Scientist: The target is bacterial large ribosomal subunit protein uL10: MVKQNKADEVAFLVSRLKERSNLILTNYSGIKVKDLSKLRKMLRSKNTEYRVVKNTLFKRALKEVGIEGLEDYLKGPVAVAFIKEEIGEIAKALKDFAKDFEKFSYSAGILDRVVYTREQIKKIADLPTMDVLLAQAMSLINGPARGVAFGMNQIIASVARGIKAVAESRSQQ

The starting minibinder is: DEIVRILIRMLEKLLKKVERELKALKRLLRIVERVAPDAKKDIRKLKRMIKNEEKVKESVEEVIFNLKIKLA

Colleague: All structures and outcomes here are computed predictions, with nothing measured in a lab.

Scientist: What does Val32His/Phe65Tyr do to the binder? Val32, in helix 1, touches target Val159; Phe65, in helix 2, touches target Tyr116, Gln120 and Lys123.

Colleague: The design is predicted to bind far more weakly. No reliable pose emerges, so either added polar group could be responsible.

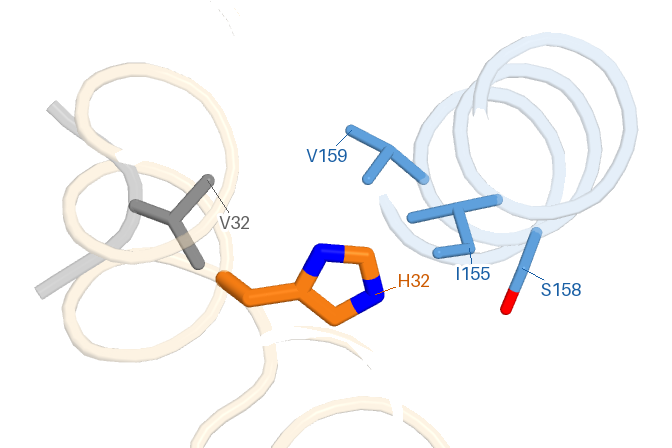
Val32His near target Ile155, Ser158 and Val159, with the old side chain gray, the new orange and target residues blue. The close-ups each come from a single predicted structure, whose polar contacts are dashed; the text counts only contacts that most of the models share.

Scientist: And Glu53Leu/Lys70Leu, in helix 2? Glu53 grazes target Val148; Lys70 lies against target Leu127, Met130 and Leu133.

Colleague: The calculation disfavors it. Leu53 packs against target Ala145 and Val148, and Leu70 keeps lysine's partners, while binder Leu11 loses target Leu140. The contacts offer no clear explanation.

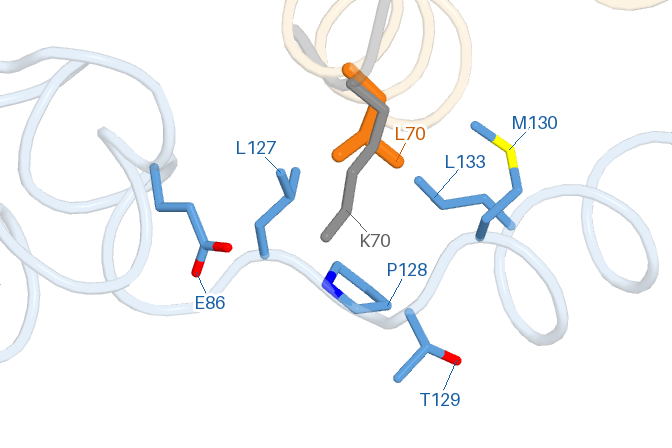
Lys70Leu beside target Leu127, Met130 and Leu133.

Scientist: What about Phe65Asn/Asn66Ile? Phe65 rests on the target's Tyr116 patch, and Asn66 on target Leu127 and Leu133.

Colleague: Expect a weaker binder. Ile66 keeps both partners, but Asn65 makes no lasting contact, and binder Ile69 and Lys70 each lose a partner. Removing the ring probably loosens this end.

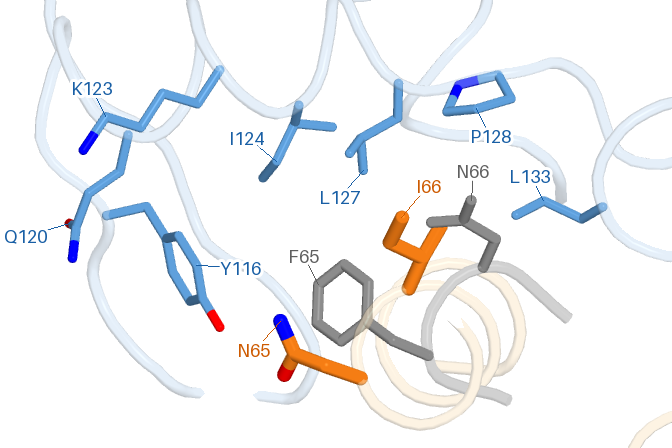
Phe65Asn/Asn66Ile near target Tyr116, Lys123, Leu127 and Leu133.

Scientist: Take Leu14Tyr/Leu28Phe/Phe65Met/Lys70Leu. In helix 1, Leu14 touches target Leu140, and Leu28 target Met152 and Ile156; Phe65 and Lys70 sit as before.

Colleague: It is strongly disfavored by the calculation, with no dependable complex to inspect. The four edits' effects cannot be separated.

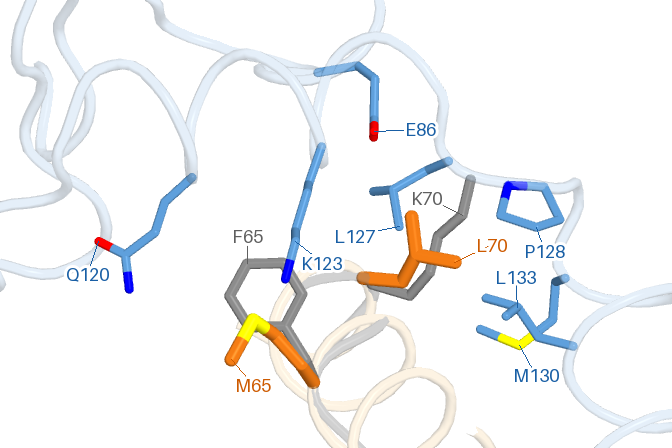
Phe65Met/Lys70Leu overlaid on the incumbent's pose, near target Gln120, Lys123, Leu127 and Met130.

Scientist: How about Leu7Phe/Glu21Met/Asp42Gln/Glu53Val? Leu7 brushes target Leu134, Met138 and Ile141. Glu21 and, faintly, Glu53 touch target Val148. Asp42 packs against target Ile155 and Val159 and hydrogen-bonds to Ser158.

Colleague: Predicted binding is much weaker, and the placement is uncertain. Removing three acidic groups, including a hydrogen-bond partner, may contribute.

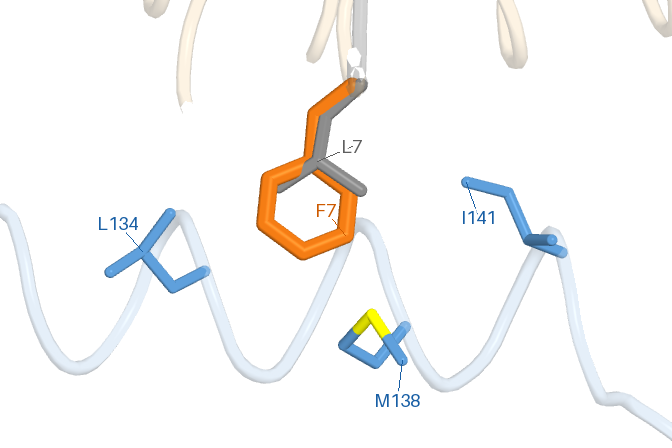
Leu7Phe overlaid on the incumbent's pose, near target Leu134, Met138 and Ile141.

Scientist: And Asp42Leu/Ile69Trp? Asp42 has that hydrogen bond; Ile69 nestles among target Leu111, Tyr116, Ile124 and Leu127.

Colleague: These edits are predicted to be very harmful, leaving no credible pose. Leucine's side chain cannot hydrogen-bond, and tryptophan may be too large for that hollow.

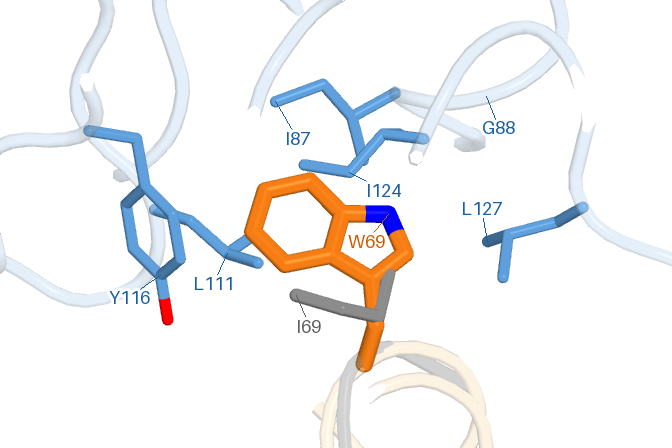
Ile69Trp overlaid on the incumbent's pose, among target Leu111, Tyr116, Ile124 and Leu127.

Scientist: What of Val56His/Lys70Tyr? Val56 has no consistent target contact; Lys70 lies along target Leu127, Met130 and Leu133.

Colleague: This design is predicted to bind more tightly and becomes the incumbent. His56 grazes target Leu140. Tyr70 packs against target Met130 and Leu133 and hydrogen-bonds to the backbone of Pro128. Tyrosine plausibly suits a greasy surface edged by exposed backbone, offering a bond leucine's side chain cannot, though His56 may contribute.

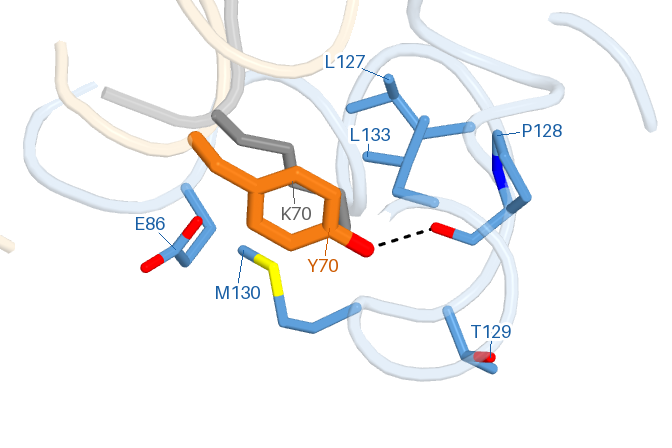
Lys70Tyr beside target Pro128, Met130 and Leu133.

Scientist: Then Leu7Gly/Leu14Asp/Lys17Gln/Leu67Tyr? Leu7 skims the target around Met138, Leu14 touches target Leu140, Lys17 makes no stable contact, and Leu67 touches target Leu133.

Colleague: It is expected to be a much weaker binder. Tyr67 adds target Ala137, but Gly7 and Gln17 hold nothing, and Asp14 only brushes target Leu140 and Arg146. Glycine may destabilize helix 1, and aspartate is a poor match for a leucine surface.

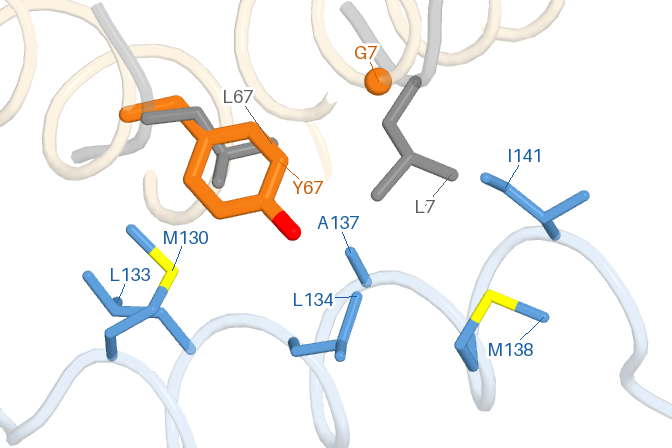
Leu7Gly/Leu67Tyr near target Leu133, Ala137, Met138 and Ile141.

Scientist: What happens with Val4Leu/Asn66Tyr? Val4 just reaches target Met130; Asn66 touches target Leu127 and Leu133.

Colleague: The calculation favors it, so both edits carry forward. Leu4 settles against target Met130. Tyr66 keeps its partners, adds target Lys123, Asp126 and Pro128, and hydrogen-bonds to Lys123's backbone. Both longer side chains probably fill unused space.

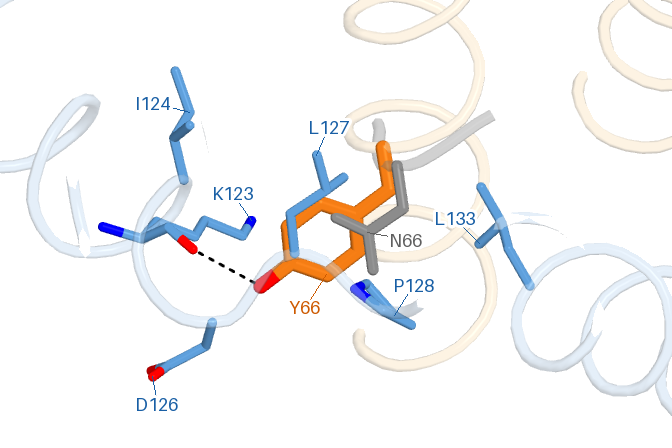
Asn66Tyr among target Lys123, Asp126, Leu127, Pro128 and Leu133.

Scientist: Consider Asp42Glu/Leu46Ser/His56Tyr/Ala72Met. Asp42 bonds to target Ser158, Leu46 touches target Ile155, His56 now touches target Arg146, and terminal Ala72 meets target Leu111.

Colleague: Predicted binding is essentially unchanged, so the incumbent stays. Glu42 preserves the hydrogen bond, while Ser46 nearly loses contact. Tyr56 adds a bond to target Leu140's backbone, and Met72 reaches target Asp112. Gains and losses may cancel.

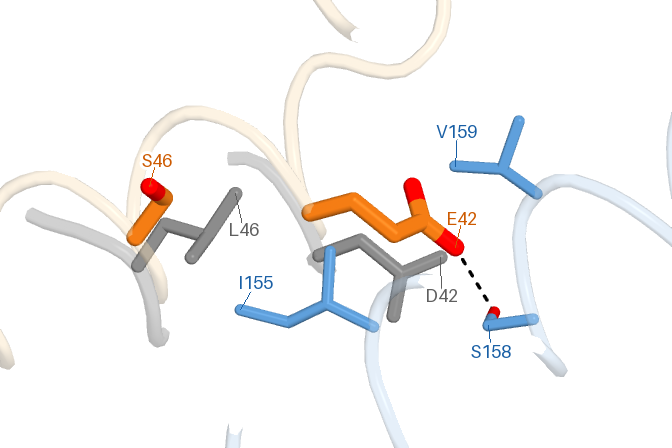
Asp42Glu/Leu46Ser near target Ile155, Ser158 and Val159.

Scientist: And Leu28Gln/Leu46Phe? Leu28 lies on target Met152 and Ile156, and Leu46 on target Ile155.

Colleague: The pair is predicted to be harmless, without displacing the incumbent. Gln28 keeps both partners and Phe46 covers all three residues, though binder Ala24 loses target Met152. The ring may compensate for the more polar glutamine.

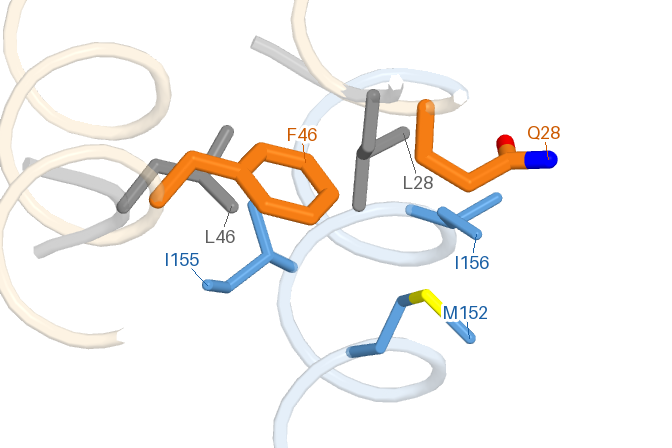
Leu28Gln/Leu46Phe against target Met152, Ile155 and Ile156.

Scientist: What about Met10Lys/Val60Ile/Val63Thr/Ile69Val? Met10 touches target Ile141, Val60 target Leu140, and Val63 target Leu133, Ala137 and Leu140. Ile69 fills the hollow by target Leu111.

Colleague: This is expected to be a stronger binder, and it becomes the incumbent. Lys10 and Ile60 keep the same partners, Thr63 loses target Leu133, and Val69 loses target Tyr116. The contacts don't explain the gain; subtly better fit is possible.

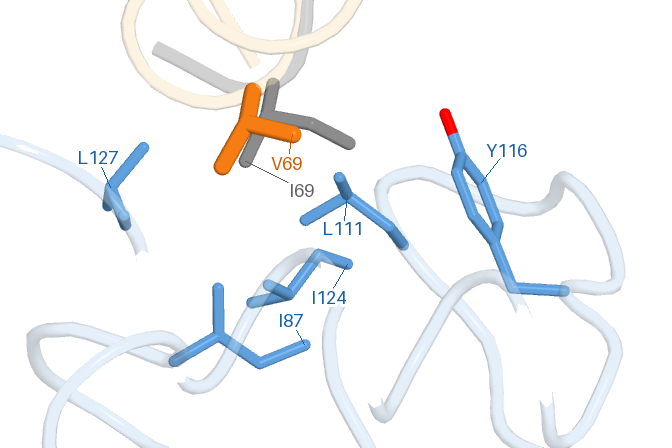
Ile69Val among target Leu111, Tyr116, Ile124 and Leu127.

Scientist: Take Leu7Tyr/Leu46Met/Glu53Leu/Phe65Tyr. Leu7 still skims the target, and Leu46 touches target Ile155. Glu53 now forms a salt bridge with target Arg146, while Phe65 touches target Tyr116, Gln120, Lys123 and Ile124.

Colleague: Much weaker binding is predicted. Tyr7 packs against target Leu134, Met138 and Ile141, and Met46 keeps its partner. But the salt bridge disappears and Tyr65 retains only target Lys123. Those losses probably outweigh the added packing.

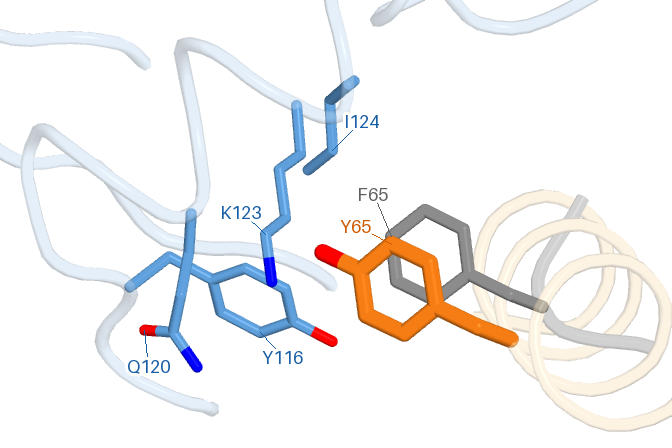
Phe65Tyr near target Tyr116, Gln120, Lys123 and Ile124.

Scientist: How does Leu14Gln/Leu25Gly/Glu53Gln/Ile60Leu fare? Leu14 and Ile60 touch target Leu140, Leu25 covers target Val148 and Met152, and Glu53 pairs with target Arg146.

Colleague: It is predicted to bind more weakly. Gln14 shifts to target Ile141, bonding to its backbone, and Leu60 keeps its partner. Gly25 hardly reaches the target, and neutral Gln53 loses the salt bridge. Lost packing and charge pairing are both plausible causes.

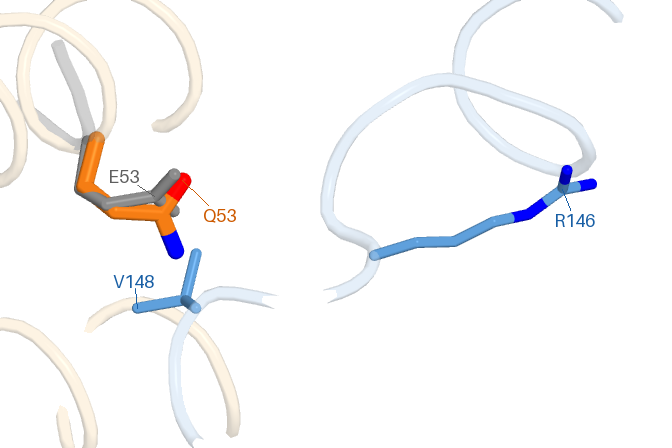
Glu53Gln beside target Arg146 and Val148.

Scientist: And Leu11Met/Leu67Phe? Leu11 touches target Leu140 and Ile141; Leu67 touches target Leu133.

Colleague: The edits are predicted to be harmful. Both new side chains reach target Ala137, and Phe67 adds target Leu134, but binder Thr63 loses target Leu140 as binder Ser59 picks it up. Extra bulk may shift the helices, so more contact need not mean better fit.

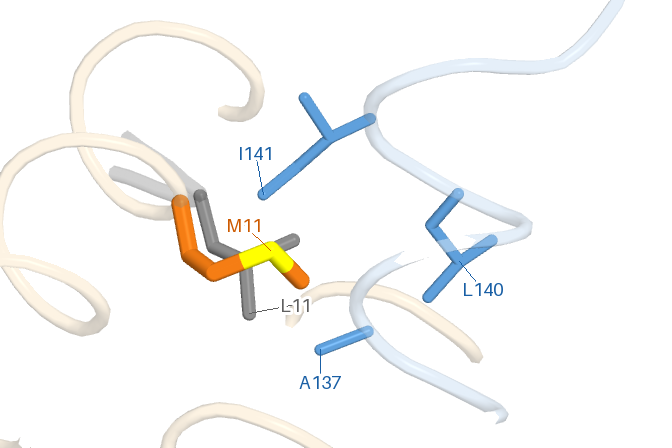
Leu11Met near target Ala137, Leu140 and Ile141.

Scientist: What about Lys10Arg/Ala24Leu/Asp42Phe/Phe65His? Lys10 touches target Ile141, Ala24 target Met152, Asp42 bonds to target Ser158, and Phe65 covers the target's Tyr116 patch.

Colleague: The calculation heavily disfavors it and finds no convincing pose. Replacing Asp42 and Phe65 may undermine both ends of the interface, though the other edits could matter too.

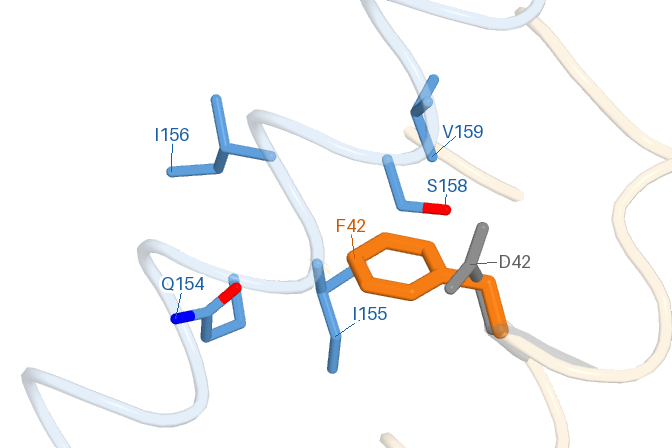
Asp42Phe overlaid on the incumbent's pose, near target Ile155, Ser158 and Val159.

Scientist: Which design is best overall?

Colleague: The incumbent carrying Val4Leu/Met10Lys/Val56His/Val60Ile/Val63Thr/Asn66Tyr/Ile69Val/Lys70Tyr. It is predicted to bind far more tightly than the start, with a confidently modelled interface. Its sequence is: DEILRILIRKLEKLLKKVERELKALKRLLRIVERVAPDAKKDIRKLKRMIKNEEKHKESIEETIFYLKVYLA

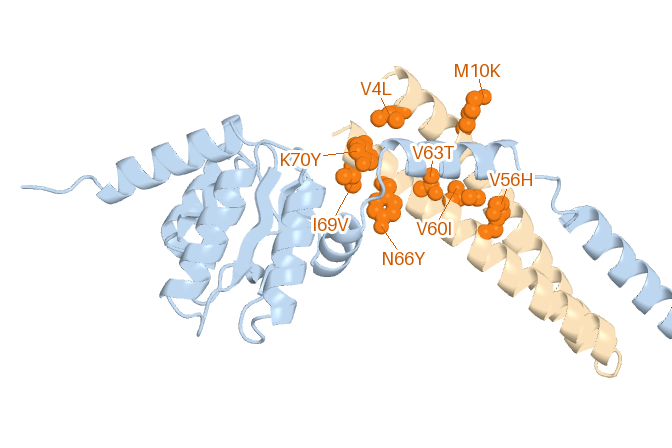
The final complex, target pale blue and binder pale orange, with side chains that differ from the start as orange spheres.

Scientist: So what does this target want from a binder?

Colleague: The predictions favor two helices laying mostly aliphatic side chains along its hydrophobic surface. Binder Leu4, Leu11, Leu14, Ile60 and Leu67, with Thr63, cover the target from Met130 to Ile141; Leu25, Leu28, Val32, Leu46 and Met49 cover Val148 to Val159. Positions 28 and 46 appear adaptable.

Near the binder's C-terminus, they favor phenylalanine at 65, a compact branched residue at 69, and tyrosines at 66 and 70 that both pack and hydrogen-bond to the target's backbone. Acidic residues appear to suit binder position 42, facing target Ser158, and position 53, facing target Arg146.

Every design that replaces Phe65 or removes either acid is disfavored. So are those with glycine at binder positions 7 or 25, tryptophan at 69 or an aromatic at 67, making all of these edits to avoid. Since edits always come in groups, each preference remains an inference.